# Designing a minibinder against the repressor YtrA

An exposed strand poses two chemical problems at once: its backbone needs hydrogen-bond partners, while its greasy side chains need cover from water. This site on YtrA, an HTH-type transcriptional repressor from Corynebacterium, offers such a strand at the N-terminus, flanked by loops and a short helix that mix polar and nonpolar groups.

Target sequence: MLVLIDPQDPQPIYEQIAAQIERQIRKGPVTPGQRLPAATELAASLSLNRNTVLQAYRLLRDRGLVELRRGRGAVALAPPEPATDQEVQRSVQALIDAAQRHRLSLADVTKLLSQGGLQ

Starting binder, 64 residues: NSVSRSGRRRRFTFELRDDDGRVVARFALIDLDGDDAQLERLLDQMERRMRRMRRRLRRRRAAQ

Structure prediction before any mutation:
Amino acid sequence: MLVLIDPQDPQPIYEQIAAQIERQIRKGPVTPGQRLPAATELAASLSLNRNTVLQAYRLLRDRGLVELRRGRGAVALAPPEPATDQEVQRSVQALIDAAQRHRLSLADVTKLLSQGGLQ
Amino acid sequence: NSVSRSGRRRRFTFELRDDDGRVVARFALIDLDGDDAQLERLLDQMERRMRRMRRRLRRRRAAQ
């Protein structure tokens, strides 16, 4: 795992950390189930306050990218779909719910999507 | 610039400083799983990032 801190970047340091770890979870080399360093260890390596790294780890947890462990460590999770895909997934769930209420089959829904212009 | 182990993990730290001794970048590379091929790729990535930061520092000096 590689983390770069640029003090001259207007982005807050905890956001710089979180964005880089997120990218490495989504695109590699950080894989699901890998343990990230303890917040104290990463903070010492970057000459940062421990709370700055904890704030980054909490942001990653809130995004579903890590699970926090006792001793201020974190474990990488399988990344959720991007926010754009989350909007699509919510719309898909709403369509599924409506289809179930109206007793529509998958074939019926597929036909409706095609008639609506989905190619 | 340093290499250390925390428990079983190899750890690399690096700082870029300007002529006044101010830190302009910090890097931490932490070997999560002991995969030497992955570590080599991360070291290459760190070197490329350091090169970009050094060019930015030179441009700032030239503008002063």

All structures here are computed, so every effect on binding is a prediction rather than a measurement.

The binder's third strand pairs with the target strand, with binder R26, A28 and I30 making backbone hydrogen bonds to target I5, V3 and M1. Its second strand and long helix add contacts nearby. Changes always refer to the binder, and each candidate is compared with the parent, the best design so far.

## The paired strands and their flanks

Q: What's the verdict on R9D+L42K? Binder R9, on the second strand, hydrogen-bonds to the backbone of target R35 despite their like charges. Binder L42, in the helix, rests against target M1 and P29.

A: Unfavourable, with much weaker predicted binding. D9 finds no lasting contact, and K42 keeps only target P29. Charge reversal looks attractive beside an arginine, but aspartate is probably too short to replace R9, and lysine may suit the nonpolar patch poorly.

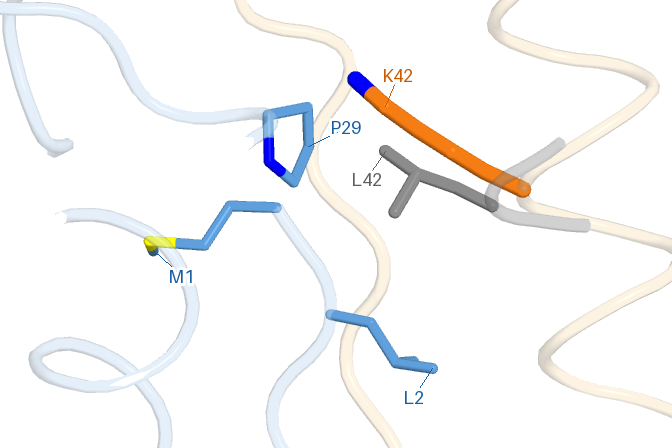
L42K beside target M1, L2 and P29, with the old side chain gray, the new one orange and target residues blue. Each close-up shows one of several predicted models, with close polar atoms joined by dashes; the description keeps to bonds found in a majority of the models.

Q: How would you characterise the impact of R26V+F27N on the bound state? Binder R26 lies against target L46 and S47, and binder F27 covers target L4.

A: The modelled bound state is greatly destabilised. No reliable pose emerges, so new contacts cannot be read. Shortening one side chain and making its neighbour polar may strip too much packing from the paired strands.

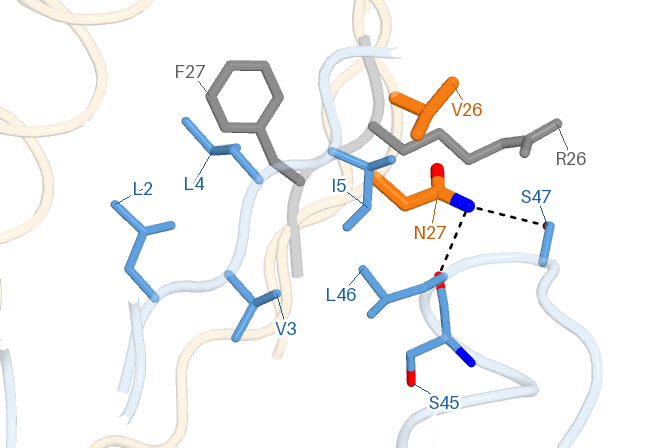
R26V+F27N with target L2 to I5 and S45 to S47.

Q: Is the target predicted to be bound less tightly after R9M+E15Q+F27W? Binder R9 bonds to target R35, E15 on the second strand grazes target S47, and F27 covers target L4.

A: Yes, less tightly, by prediction. M9 lies along target R35, L36 and P37, W27 reaches target L2 and L4, and Q15 has no steady partner. The added packing may not repay the lost hydrogen bond, though no change is tested alone.

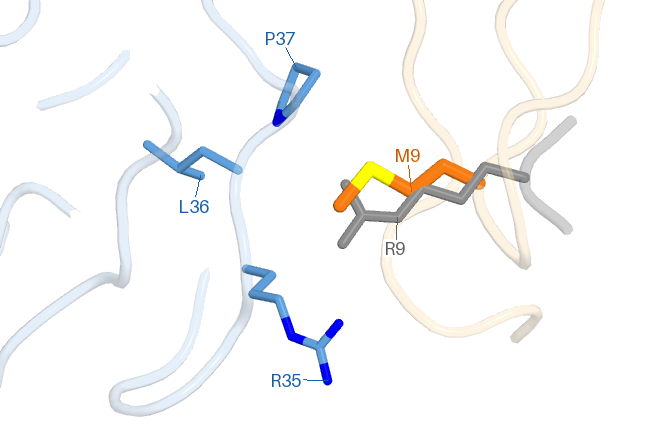
R9M with target R35, L36 and P37.

Q: Suppose D33S+R58A is introduced. What happens to binding? Binder D33, in the loop after the third strand, hydrogen-bonds to target Q34, while R58 in the binder helix has no regular target contact.

A: It is predicted to improve, and this candidate becomes the parent. S33 only brushes target Q34, binder L32 loses its contact with that residue, and A58 stays off the interface. The contacts do not explain the gain.

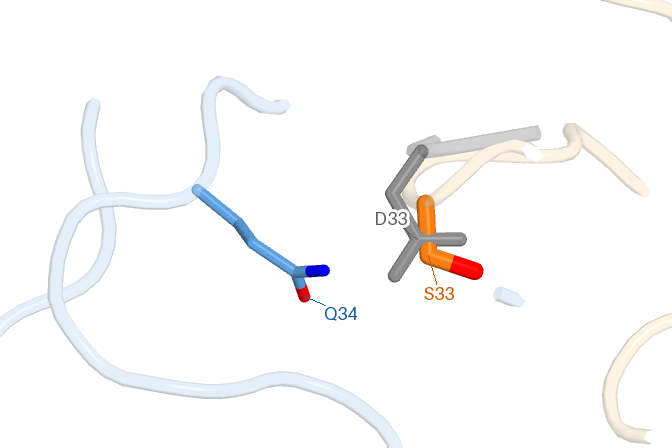
D33S beside target Q34.

Q: Is F27H+L29F+L42Q likely to harm binding? Binder F27 covers target L4, L29 on the same strand skims target M1 and L2, and binder L42 meets target P29.

A: Yes, it is predicted to be very harmful, and the binder has no dependable placement. A more polar ring at 27 or extra bulk at 29 could disturb the strand pairing, but the three effects cannot be separated.

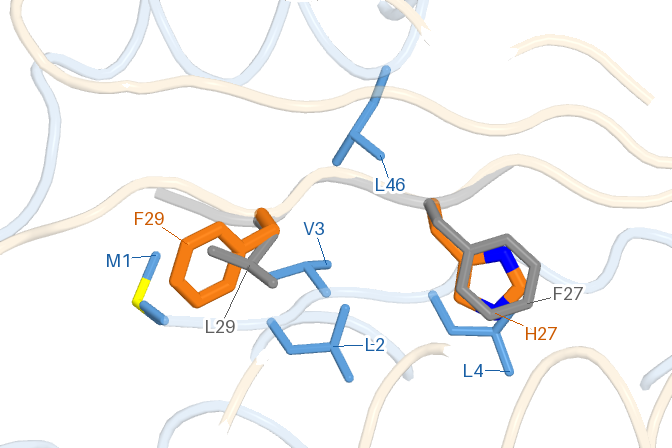
F27H+L29F with target M1 to L4 and L46.

Q: Give a verdict on R9W+I30W: is predicted binding tighter, looser or the same? Binder R9 bonds to the backbone of target R35, and binder I30 sits against target P37.

A: Looser, in the model. W9 spreads over target R35 to P37, and W30 extends to target E41 and L42. However, the R9 hydrogen bond goes, as does the salt bridge from binder R11 to target E41. The rings may cost more in polar interactions than they return in packing.

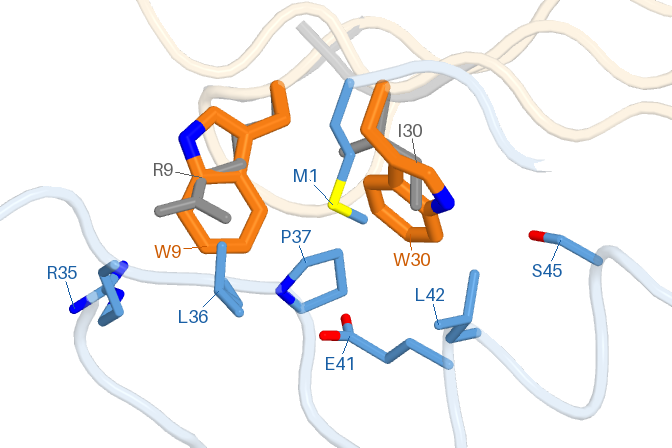
R9W+I30W with target residues including R35, P37, E41 and L42.

Q: What's the verdict on R26H+L29V? Binder R26 touches target L46 and hydrogen-bonds to target S47, while binder L29 grazes target M1 and L2.

A: Neutral, with predicted binding about unchanged, so the parent stays. H26 loses target S47 but keeps the backbone bond to target I5 and the packing against target L46, which may be enough. V29 remains marginal.

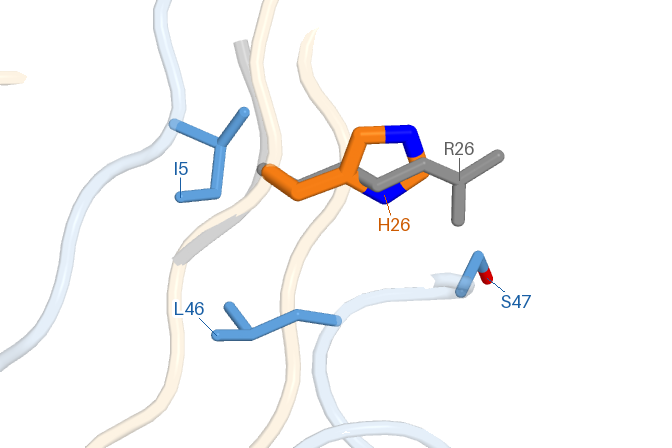
R26H with target I5, L46 and S47.

Q: How does F27L+M53F affect the bound state? Binder F27 covers target L4, and M53 in the binder helix just reaches target D6.

A: Its computed stability is essentially unaltered, and neither change is kept. L27 contacts target L2 and L4, while F53 meets target L4 and D6. Position 27 seems able to do without an aromatic ring when it stays hydrophobic.

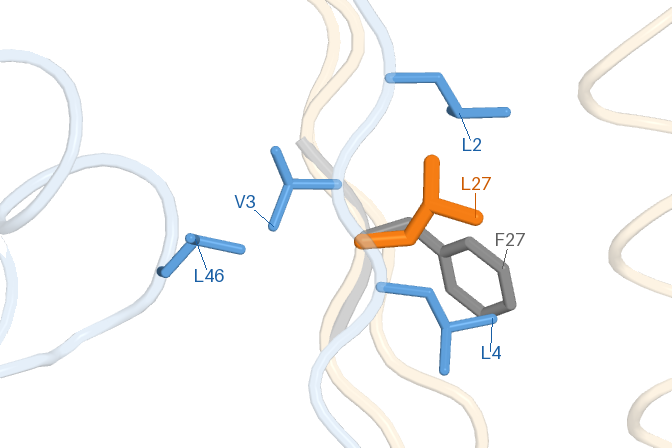
F27L with target L2, V3, L4 and L46.

Q: Is the target expected to be held less tightly after V23F+L29Y? Binder V23, in a loop, lightly touches target P7, and binder L29 skims target M1 and L2.

A: Yes, far less tightly, according to the prediction. F23 settles against target P7, Y29 remains peripheral, and binder R9 loses its bond to target R35. The larger rings may shift the sheet enough to spoil interactions elsewhere.

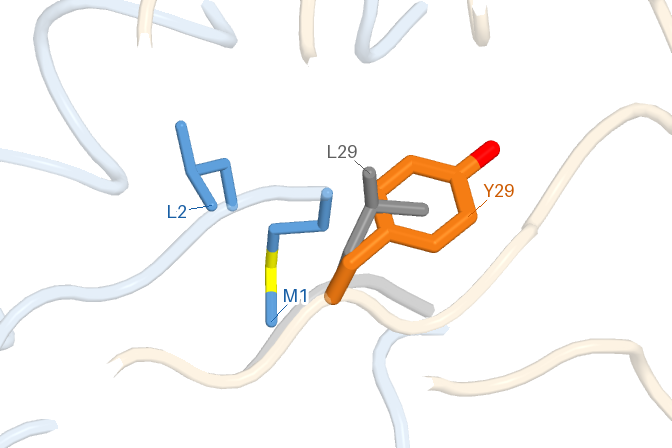
L29Y beside target M1 and L2.

Q: Suppose the binder carries A25Q+M53I. What happens to binding? Binder A25, on the third strand, grazes target L4, I5 and P7, and binder M53 grazes target D6.

A: It is expected to weaken. Q25 contacts target L4 and D6 and hydrogen-bonds to the backbone of target I5, while I53 has no steady contact. These contacts look richer and leave the loss unexplained.

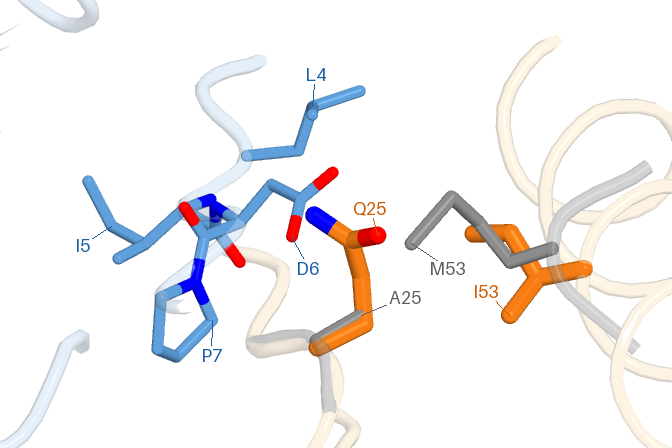
A25Q+M53I with target L4, I5, D6 and P7.

Q: Is R11F+I30M likely to be harmful? Binder R11, on the second strand, forms a salt bridge with target E41, and binder I30 rests on target P37.

A: Yes, the model indicates weaker binding. F11 lies against target P37 and E41, and M30 keeps its backbone bond while touching target M1, P37 and L42. Covering a carboxylate with a nonpolar ring, in place of its charged partner, is a plausible cost.

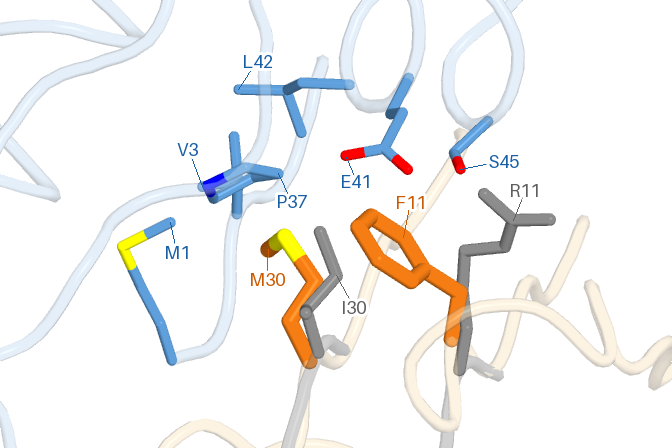
R11F+I30M with target residues including M1, P37, E41 and L42.

## The binder helix and the target's N-terminus

Q: Is Q38L+L42Q+R49L predicted to give tighter, looser or the same binding? In the binder helix, Q38 and L42 both touch target P29, while R49 lies against target L4 and near the like charge of target R23.

A: Tighter, by prediction, and this becomes the parent, retaining D33S+R58A. L38 covers target P29, Q42 hydrogen-bonds to the backbone of target M1, and L49 brushes target L2, against which binder L29 now packs. Leucine suits a proline ring, an amide suits exposed backbone, and removing arginine should ease repulsion. Any of these may contribute.

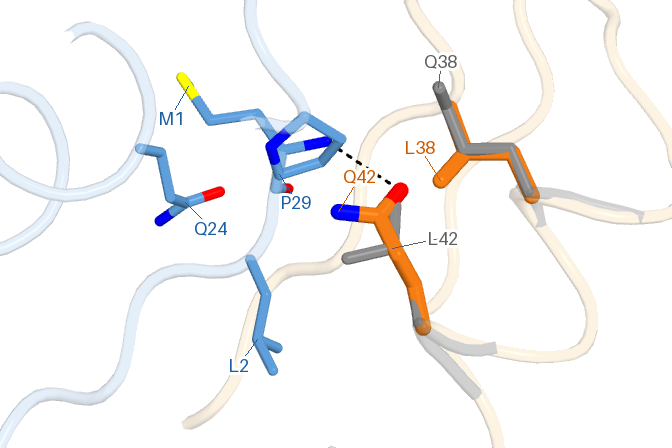
Q38L+L42Q with target M1, L2, Q24 and P29.

Q: What's the verdict on R26Y+L29A+L32Q? Binder R26 now hydrogen-bonds to the backbone of target L46, L29 contacts target L2, and L32 in the binder loop nestles against target M1 and V30.

A: Strongly unfavourable for predicted binding, with no trustworthy bound arrangement. Giving up two leucine contacts along with the arginine's reach probably removes support from both ends of the strand.

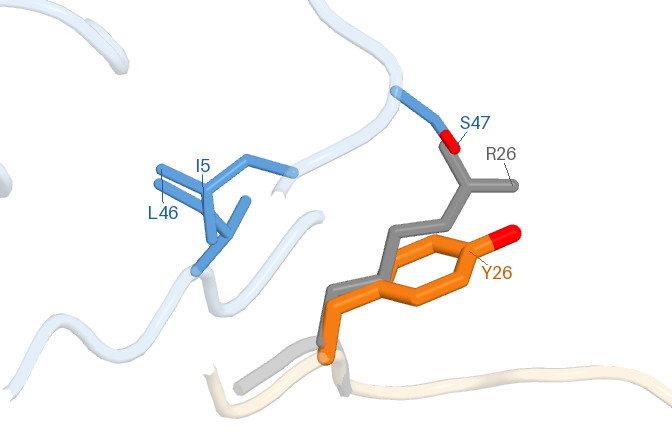
R26Y with target I5, L46 and S47.

## The surface around target P37

Q: How would you characterise the impact of S6I+I30W? Binder S6, on the first strand, has no steady target contact, and binder I30 rests on target P37.

A: The modelled bound state is destabilised. I6 finds no partner, and W30 adds target E41 and L42, but binder R9 loses its bond to target R35. Accommodating the indole may disturb that neighbouring interaction.

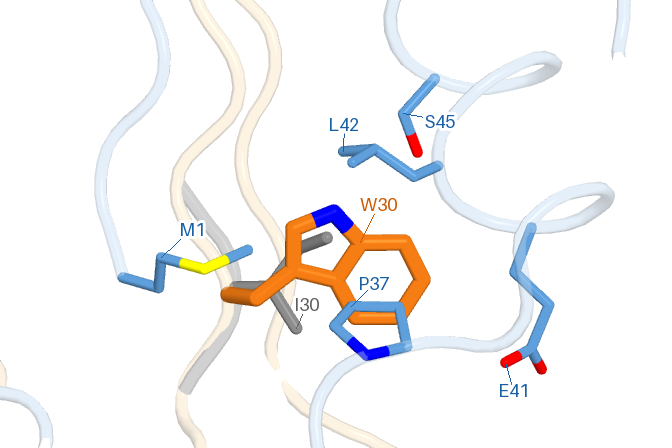
I30W with target M1, P37, E41, L42 and S45.

Q: Is the target predicted to be bound less tightly after F27L+I30W? Binder F27 and I30 cover target L4 and P37, respectively.

A: No, about equally tightly in the model, and the parent is retained. L27 still covers target L4. W30 touches target P37 and E41 and now hydrogen-bonds to target S45. Satisfying the indole NH may help offset the ring's bulk.

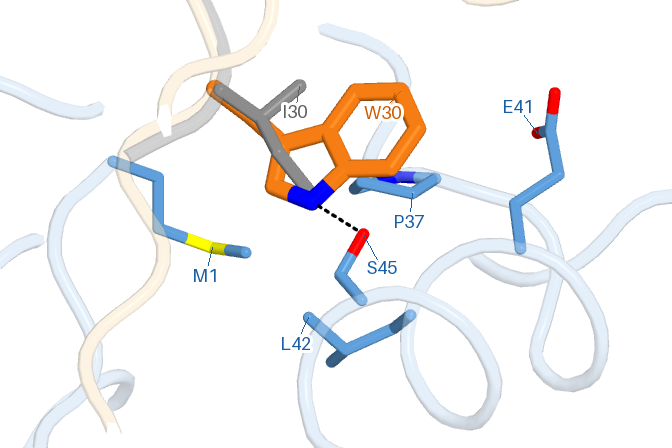
I30W among target M1, P37, E41, L42 and S45.

Q: Suppose R9W+I30W+M53F is introduced. What happens to binding? Binder R9 bonds to target R35, I30 meets target P37, and M53 grazes target D6.

A: Little change is predicted, so the parent stands. W9 covers target R35 to P37, F53 contacts target L4 and D6, and W30 again bonds to target S45. That bond appears in both neutral W30 candidates and neither weaker one, which suggests compensation, although their other changes differ.

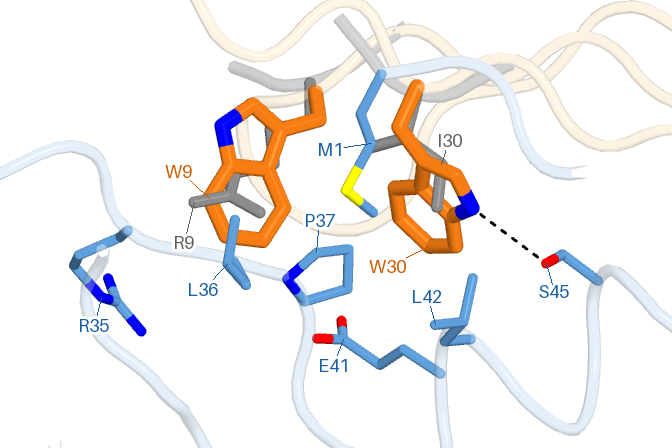
R9W+I30W with target residues including R35, P37, E41 and S45.

## The helix end around target L46

Q: Is R26V+A28E likely to harm binding? Binder R26 bonds to the backbone of target L46 and touches target S47, and binder A28 also sits against target L46.

A: Yes, harm is predicted. The strand pairing survives and E28 hydrogen-bonds to target S45, but V26 cannot bond to target L46, and binder T13 loses contact with target S45. The missing arginine bond and a charge beside leucine are both possible costs.

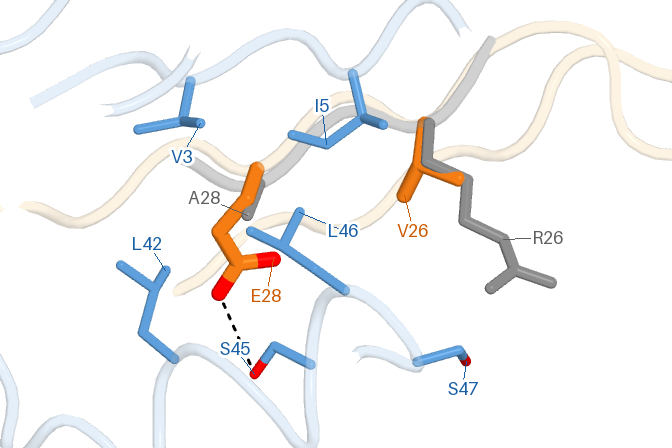
R26V+A28E with target residues including V3, I5, S45 and L46.

Q: Give a verdict on R26F+S33N+Q42Y: is modelled binding tighter, looser or the same? Binder R26 and Q42 bond to the backbones of target L46 and M1, and binder S33 brushes target Q34.

A: Much looser, as computed. F26 leaves target L46 to lie against target I5. N33 bonds to target Q34, and Y42 bonds to target Q24 while covering target M1, L2 and P29. These gains apparently cannot replace the lost side-chain bonds to the target backbone, including that from binder R9.

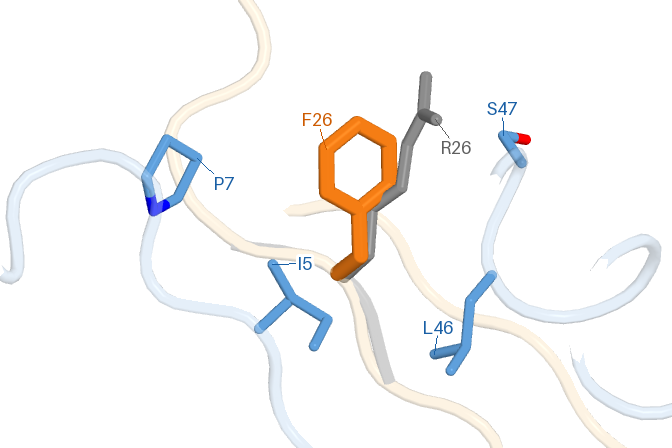
R26F with target I5, P7, L46 and S47.

Q: What's the verdict on R26W+Q42V? Binder R26 and Q42 hydrogen-bond to the backbones of target L46 and M1.

A: Unfavourable, with far weaker predicted binding and no reliable pose. Valine's side chain cannot hydrogen-bond, and rigid tryptophan is probably a poor substitute for flexible arginine at the end of the target helix.

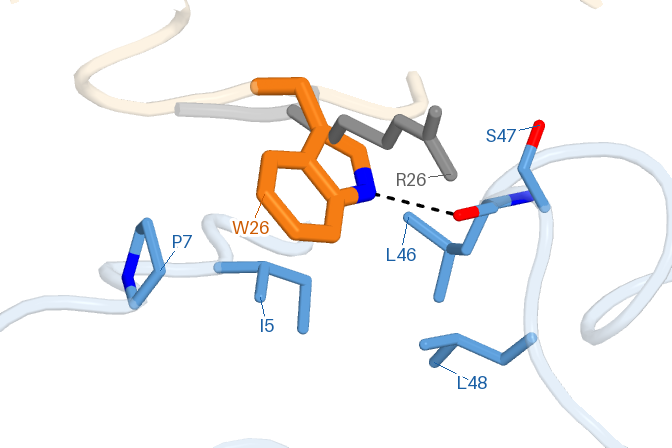
R26W with target I5, P7, L46, S47 and L48.

## The whole interface

The best design overall carries D33S+Q38L+L42Q+R49L+R58A. It has a confidently modelled interface and is predicted to bind better than the start.

Final sequence: NSVSRSGRRRRFTFELRDDDGRVVARFALIDLSGDDALLERQLDQMERLMRRMRRRLARRRAAQ

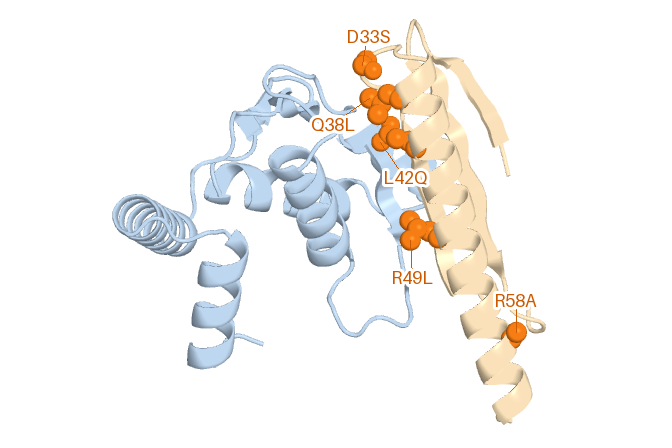
The final complex, with the target pale blue, the binder pale orange and side chains that differ from the start as orange spheres.

The predictions favour a binder that pairs its backbone with target M1, V3 and I5 and surrounds that pairing with modest hydrophobic groups: phenylalanine or leucine at 27, alanine at 28, leucine or valine at 29, isoleucine at 30 and leucine at 32. They also favour long polar side chains that reach the target backbone, namely binder R9, R26 and Q42, although H26 and W9 are each tolerated in one combination. In the binder helix, Q42 is favoured together with leucines at 38 and 49, while the unchanged R56 and R60 engage target D6 and Q8.

The predictions disfavour combinations containing polar residues at 27, aromatic rings at 29, acids at 9 or 28, or valine or large aromatics at 26. Tryptophan at 30 at best breaks even. Since every candidate combines changes, these preferences are inferences, but extra contact repeatedly fails to improve predicted binding when existing polar interactions are given up for it.